# Editing a minibinder against an Archangiaceae immunoglobulin-like domain-containing protein

Target sequence: MTRWSLLLSCGAWMGLSACGPMGEALLATEQEVYSPGSELTVRLHNVSLRSLHYNLCYISLQREGPAGWVGVQIREPDESCPAILLNLKPGEAKSTQITLDSTLAEGTYRFSTSVELDGERRAVTSNSIQVTSQAAP

Starting binder: GKLFDFVEEKGYIPEKSDSKYIVVKVKIKNKKEFIKTLEKLGVSKKQAKKIYKFLKKNGADDFKIYLKKKQ

The predicted pose of the binder on its target:
Amino acid sequence: MTRWSLLLSCGAWMGLSACGPMGEALLATEQEVYSPGSELTVRLHNVSLRSLHYNLCYISLQREGPAGWVGVQIREPDESCPAILLNLKPGEAKSTQITLDSTLAEGTYRFSTSVELDGERRAVTSNSIQVTSQAAP
Amino acid sequence: GKLFDFVEEKGYIPEKSDSKYIVVKVKIKNKKEFIKTLEKLGVSKKQAKKIYKFLKKNGADDFKIYLKKKQ
């Protein structure tokens, strides 16, 4: 292993943070391509210097469409989430597991969750993912 | 009491500005004190235990609860 591979890894990580010194929260998946029916992990990372409040039970999935992003149901109709916001301290991260519906249409998707920072509610969206039933490259 | 109810919501957490709710900040010290605190806020013992399990699973030590006004 060479020291070059470590530099590349650091650069990729720093590149994700290059949107601004004070991105407040990052939401990300481990991969960018998934099959319908697969299980994936979504991670929320507090990259601010302040505590934020969140609840990943309320995370949503959105599909890219002609007029923008459209919500896609990922929760059973009788499921509910506690009306609670949890503290996420500066530098902390929390993950949740999502199983994509086996009948999910192919396309471009992203996750969205709400956080509260400085008393203000904000939406945080993830990287895009591709949902395809083909063996992906 | 009957002035406030704890609710579970589908789809999204209530907005801070929703006049049907109040938001209460709570810090966890231990299970017994947590349950007593929530009971004083009108949350049933059974629900307080359920919430505690949820918080323990997530490792949180402080949080905000939305309670629905009875009126």
């Amino acid at each position: 292993m060479t020291r070059w591979s470590l530099l590349l890894s650091c650069g990729a990580w720093m590149g994700l943070s290059a949107c601004g010194p004070m991105g407040e929260a990052l939401l990300a998946t481990e991969q960018e391509v998934y099959s319908p029916g697969s299980e994936l992990t979504v991670r929320l990372h507090n990259v601010s210097l302040r505590s934020l409040h969140y609840n990943l039970c309320y995370i949503s999935l959105q599909r890219e469409g002609p007029a923008g992003w459209v919500g896609v149901q990922i929760r059973e109709p009788d499921e509910s989430c506690p009306a609670i916001l949890l503290n996420l301290k500066p530098g902390e991260a929390k993950s949740t597991q999502i199983t994509l519906d086996s009948t999910l249409a192919e396309g471009t998707y992203r996750f969205s969750t709400s956080v509260e920072l400085d008393g203000e509610r904000r939406a945080v969206t993830s990287n895009s993912i591709q949902v395809t039933s083909q063996a992906a490259p | 009491g009957k002035l406030f109810d704890f609710v579970e919501e589908k789809g999204y957490i209530p907005e801070k500005s929703d006049s049907k709710y109040i938001v209460v900040k709570v810090k966890i010290k231990n299970k017994k004190e947590f349950i007593k605190t929530l009971e004083k806020l009108g949350v049933s013992k059974k629900q307080a235990k359920k919430i505690y399990k949820f918080l323990k699973k997530n490792g949180a030590d402080d949080f905000k609860i939305y309670l629905k006004k009875k009126q």

All structures and binding outcomes here are computed, not measured.

## p.Glu8Tyr

In a binder loop, Glu8 hydrogen-bonds to target Ser80 and rests against Cys81. Does tyrosine here favour binding or disfavour it?

Result: Disfavours it, by prediction. The mutant has no reliable placement on the target. A rigid ring may fit beside Ser80 less easily than a flexible polar chain.

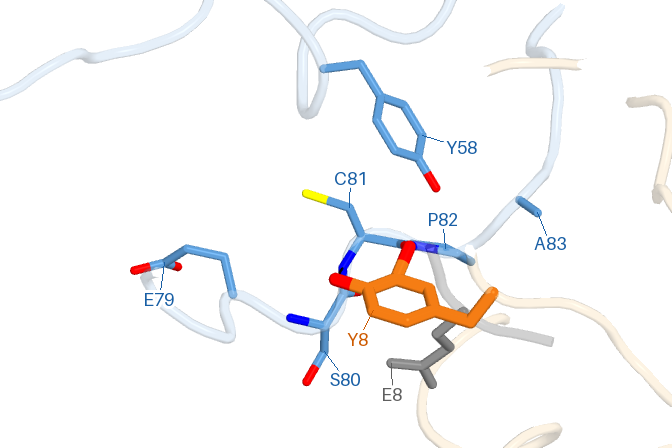
p.Glu8Tyr near target Ser80, Cys81 and Pro82, with the old side chain gray, the new one orange and target residues blue. These views use one predicted model apiece and draw its polar contacts as dashes; the discussion ignores those that don't recur across predictions.

## p.Phe54Val and p.Tyr66Trp

Phe54, in the binder's second helix, covers target Pro82 and Leu86. Tyr66, in its second strand, touches Ala83 and Leu85 and hydrogen-bonds to Arg121 and the Ala83 backbone. Do these edits strengthen the binder's hold?

Result: No, predicted binding gets much weaker, with no dependable docking. Valine offers less nonpolar surface, while tryptophan adds bulk and removes a hydroxyl; either could be responsible.

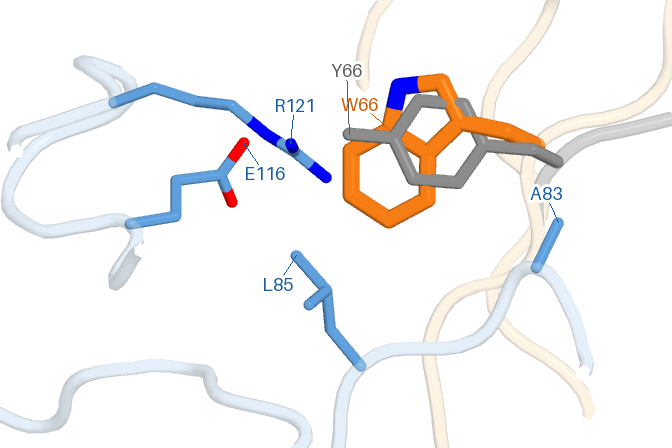
p.Tyr66Trp with target Ala83, Leu85, Glu116 and Arg121.

## p.Phe6Tyr

Binder loop residue Phe6 lies against target Pro82 and Ile84. If we add a hydroxyl, should we expect improvement?

Result: Yes, improvement is expected, and this mutant becomes the current lead. The binder repositions, gaining hydrogen bonds from Lys50 to target Ser80 and Tyr66 to target Glu116, but losing some loop packing. Tyr6 makes no consistent contact, so its benefit may be indirect.

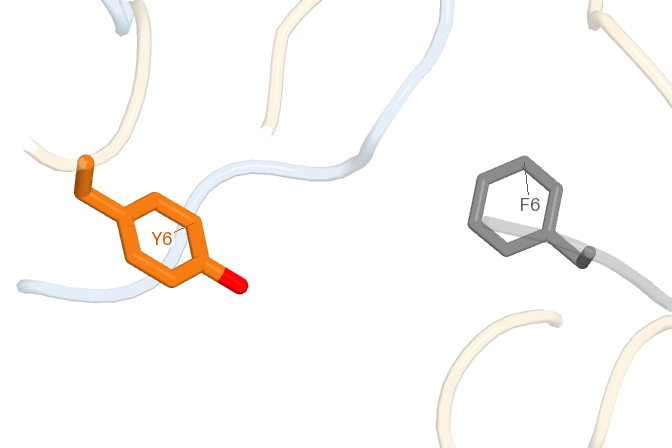
p.Phe6Tyr, with the old binder overlaid on the new pose and no target residue near enough to draw.

## p.Leu55Glu

Leu55, in the binder's second helix, touches target Ile84. Should we expect glutamate to leave binding intact, or change it?

Result: Change it, much for the worse, in the prediction. No trustworthy complex emerges, probably because a charge is costly to bury against isoleucine.

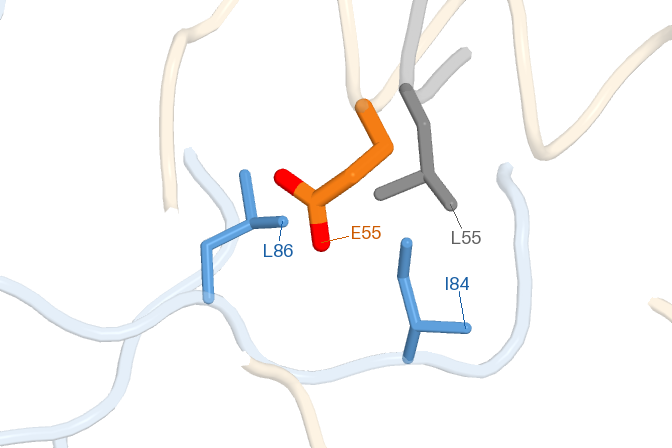
p.Leu55Glu with target Ile84 and Leu86.

## p.Ile13Leu, p.Lys16Pro and p.Lys64Ile

In the current lead, loop residues Ile13 and Lys16 have no lasting contacts. Strand residue Lys64 touches target His53 and Leu85, pairs backbones with Leu85, and forms a salt bridge with Glu116. Would you call the triple mutant a stronger or weaker binder?

Result: Stronger, as modelled, and all three edits carry forward. The binder resettles: Leu13 meets target Tyr58, Ala83, Leu85 and Arg121, Pro16 leans on Arg121, and Ile64 keeps lysine's contacts except the salt bridge. Binder Tyr6 now hydrogen-bonds to the Ala83 backbone. Added nonpolar packing plausibly outweighs the lost charge pair, though no single edit can be credited.

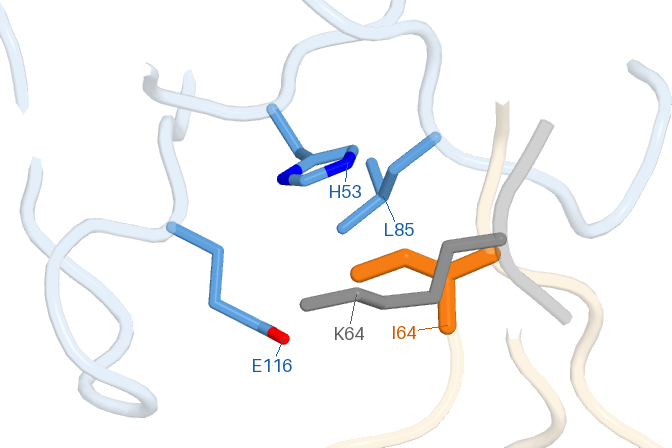
p.Lys64Ile with target His53, Leu85 and Glu116.

## p.Tyr6Phe, p.Lys10Arg and p.Leu13Val

Along the binder's loop, Tyr6 holds target Ala83, Lys10 only grazes Pro77 through Ser80, and Leu13 spans Tyr58, Ala83, Leu85 and Arg121. What happens to binding with these edits?

Result: Predicted binding decreases. Arg10 gains a hydrogen bond to the target's Pro77 backbone, but Phe6 trades the Ala83 bond for packing against Pro82 and Ile84, and the shorter Val13 reaches only Tyr58 and Leu85. Either loss could explain the decline.

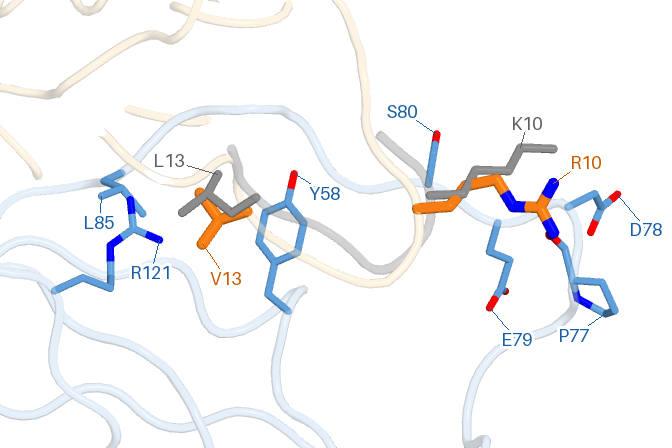
p.Leu13Val and p.Lys10Arg with target Tyr58, Pro77 through Ser80, Leu85 and Arg121.

## p.Glu8Arg

Binder Glu8 now hydrogen-bonds to target Ser80 and touches Pro82. Does reversing its charge favour binding or disfavour it?

Result: Neither, the prediction suggests, and Glu8 stays. Arg8 bonds to both the side chain and backbone of Ser80 and lies along Cys81 and Pro82. Flexible hydrogen bonding seems to matter more here than the sign of the charge.

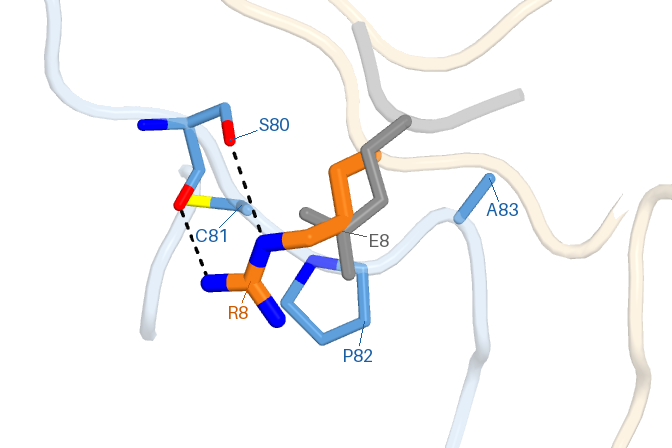
p.Glu8Arg with target Ser80, Cys81, Pro82 and Ala83.

## p.Glu9Gln

Binder loop residue Glu9 only brushes target Tyr58 and Cys81. Does glutamine strengthen the binder's hold?

Result: Yes, it strengthens predicted binding, and this mutant becomes the current lead. Gln9 settles against Tyr58 and forms a backbone hydrogen bond with Cys81. A neutral amide probably sheds water more easily than a carboxylate when approaching the ring.

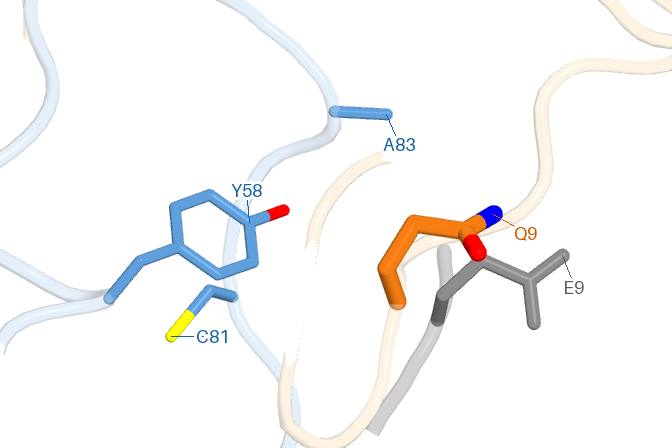
p.Glu9Gln with target Tyr58, Cys81 and Ala83.

## p.Tyr6Glu

Binder Tyr6 rests on target Ala83 and hydrogen-bonds to its backbone. If we introduce glutamate, should we expect improvement?

Result: No, expect a decline. Glu6 finds no stable partner, and binder Gln9 loses its packing against target Tyr58. Glutamate lacks the ring and cannot donate a hydrogen bond, which may loosen the loop.

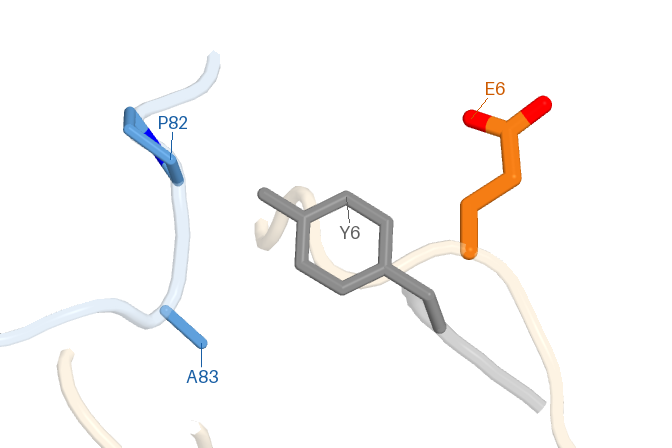
p.Tyr6Glu with target Pro82 and Ala83.

## p.Ile65Lys

Ile65, in the binder's second strand, sits against target Ile84. Should we expect lysine to leave binding intact, or change it?

Result: Change it, with a large predicted loss. The mutant cannot be docked with confidence. As with p.Leu55Glu, a charge beside Ile84 is the likely problem, although the binder's own fold could also suffer.

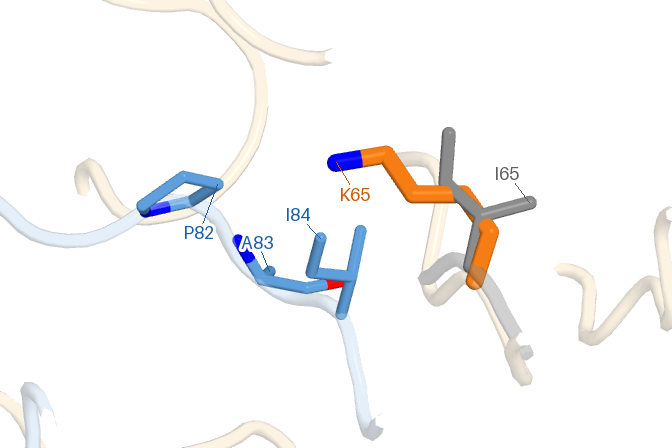
p.Ile65Lys with target Pro82, Ala83 and Ile84.

## p.Tyr12Pro

Binder loop residue Tyr12 makes only glancing contact with target Tyr58. Would proline give a stronger or weaker binder?

Result: Stronger, by prediction, and the edit joins the current lead. Pro12 is just as marginal a contact, but the backbones of binder Lys10 and Gly11 gain hydrogen bonds to target Arg75. Proline restricts backbone rotation and may hold the loop in a suitable shape.

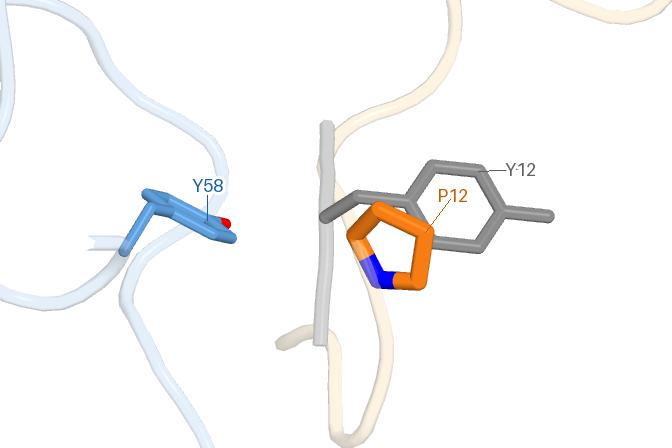
p.Tyr12Pro with target Tyr58.

## p.Lys20Asp

Binder loop residue Lys20 has no persistent contact with the target. What happens to binding if it becomes aspartate?

Result: Predicted binding stays put, and Lys20 is retained. Asp20 also makes no regular contact, which probably explains the tolerance. Backbone hydrogen bonds from binder Asp61 and Asp62 to target Asn87 disappear without evident cost.

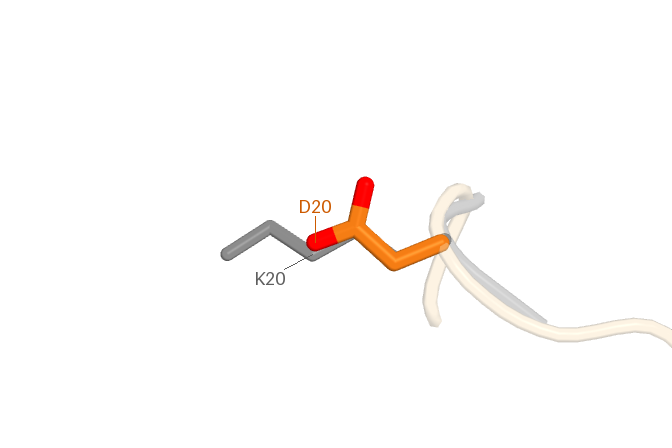
p.Lys20Asp, with no target residue near enough to draw.

## p.Glu8Arg and p.Ile51Gln

Binder Glu8 contacts target Ser80, Cys81 and Pro82, while Ile51, in the second helix, touches Ile84. Does this pair of edits favour binding or disfavour it?

Result: Strongly disfavours it, as modelled. Arg8 bonds to Ser80 as before and Gln51 still touches Ile84, but binder Tyr6 loses Ala83. Since p.Glu8Arg alone was neutral in an earlier lead, suspicion falls on the polar amide against Ile84, though that edit is not tested alone.

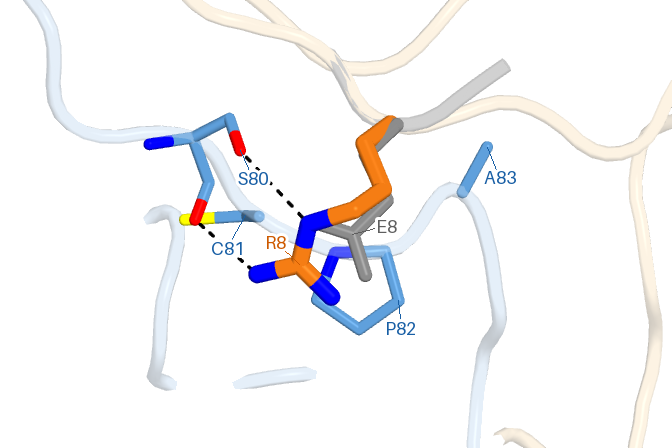
p.Glu8Arg with target Ser80 through Ala83.

## p.Glu8Lys, p.Glu15Tyr and p.Asn58Asp

Binder Glu8 hydrogen-bonds to target Ser80, and loop residue Glu15 forms a salt bridge with Arg121. Helix residue Asn58 touches target Leu86 and bonds through its backbone to Lys94. Do these edits strengthen the binder's hold?

Result: No, predicted binding gets far weaker. Lys8 touches only Pro82, Tyr15 merely skims Arg121, and Asp58 keeps Leu86 but loses Lys94. The missing polar links may contribute, as may a new charge against Leu86, but their effects cannot be separated.

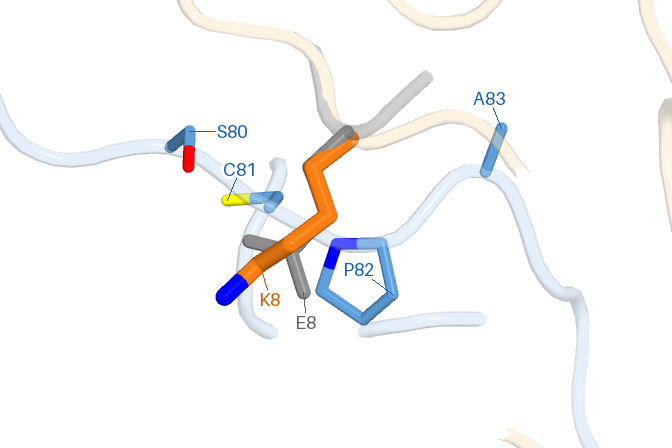
p.Glu8Lys with target Ser80, Cys81, Pro82 and Ala83.

## p.Phe54Tyr and p.Phe63Met

Binder helix residue Phe54 and strand residue Phe63 both lie against target Ile84 and Leu86. If we introduce these edits, should we expect improvement?

Result: Yes, improvement is expected, and both enter the current lead. Tyr54 covers Pro82 and Leu86 and adds a hydrogen bond to target Asn55, while Met63 keeps Ile84. The hydroxyl may suit the polar rim of this nonpolar patch, and flexible methionine may ease the fit; neither is tested separately.

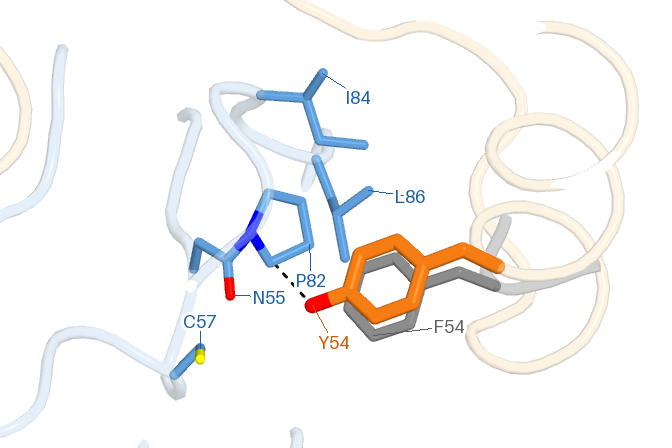
p.Phe54Tyr with target Asn55, Pro82, Ile84 and Leu86.

## p.Leu55Ala

Binder Leu55 now rests against target Leu86. Should we expect alanine to leave binding intact, or change it?

Result: Leave it intact, by prediction; Leu55 stays. Ala55 hardly reaches Leu86, but binder Met63 picks up that contact. Set beside p.Leu55Glu, this suggests that the position tolerates a smaller side chain much better than a negative charge.

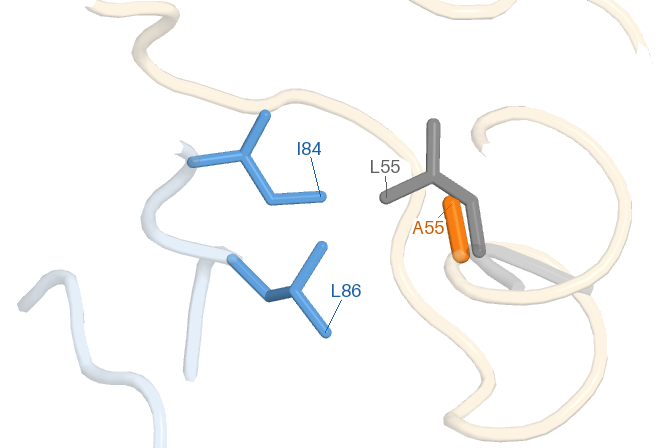
p.Leu55Ala with target Ile84 and Leu86.

## p.Leu13Tyr

Binder Leu13 nestles among target Tyr58, Ala83, Leu85 and Arg121, its backbone hydrogen-bonding to Arg121. Would tyrosine give a stronger or weaker binder?

Result: Weaker, as modelled. Tyr13 keeps the other packing but loses Ala83 and the hydrogen bond. The ring may be too large to seat as leucine does.

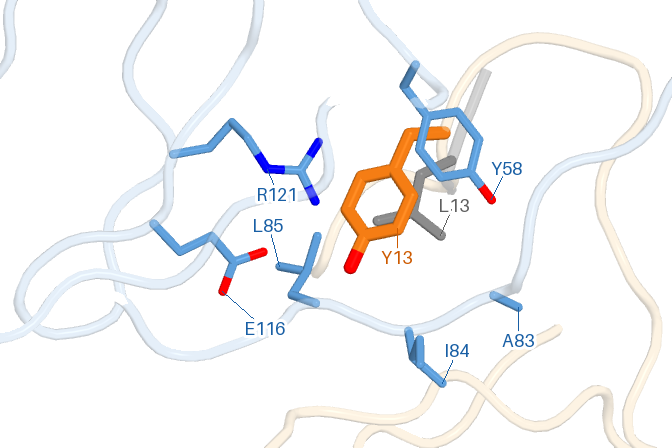
p.Leu13Tyr with target Tyr58, Ala83, Leu85 and Arg121.

## p.Asn58Met

Binder Asn58 touches target Leu86 and bonds through its backbone to Lys94. What happens to binding with methionine here?

Result: Predicted binding stays put, and Asn58 is kept. Met58 retains Leu86 but loses the Lys94 bond. That bond may be dispensable, or a more nonpolar contact may compensate.

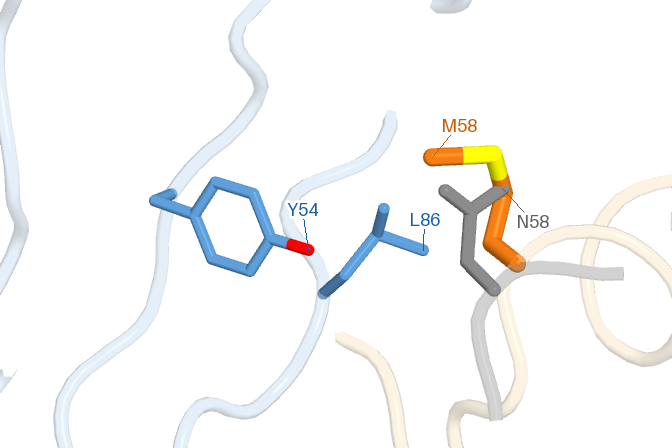
p.Asn58Met with target Tyr54 and Leu86.

## What this target wants from a binder

The best design overall is the p.Phe54Tyr and p.Phe63Met mutant, which also carries p.Phe6Tyr, p.Glu9Gln, p.Tyr12Pro, p.Ile13Leu, p.Lys16Pro and p.Lys64Ile. Its interface is confidently modelled, and its predicted binding is far better than the starting binder's.

Final sequence: GKLFDYVEQKGPLPEPSDSKYIVVKVKIKNKKEFIKTLEKLGVSKKQAKKIYKYLKKNGADDMIIYLKKKQ

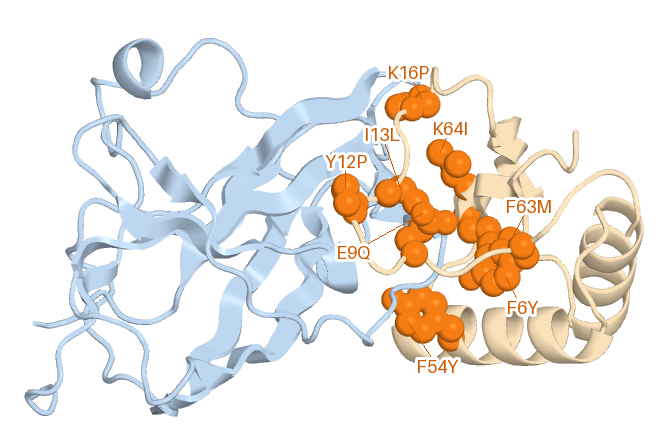
The final complex, with the target pale blue, the binder pale orange and side chains that differ from the start as orange spheres.

The predictions favour a binder strand, Asp62 to Tyr66, that pairs backbones with target Ala83, Leu85 and Asn87. Around target Ile84 and Leu86, they favour nonpolar side chains at binder positions 51, 55, 63 and 65, with tyrosine at 54 reaching target Asn55. Isoleucine serves at 64 despite forfeiting a salt bridge.

In the binder's loop, they favour tyrosine at 6, a flexible hydrogen-bonding residue at 8 for target Ser80, glutamine at 9 against target Tyr58, proline at 12 and medium-sized leucine at 13. Binder Glu15, Pro16 and Tyr66 meet target Arg121, though their individual contributions are untested.

Above all, the predictions argue against a charge facing Ile84, as with glutamate at binder position 55 or lysine at 65, and probably against glutamine at 51. They also disfavour glutamate at 6 and tyrosine at 8 or 13.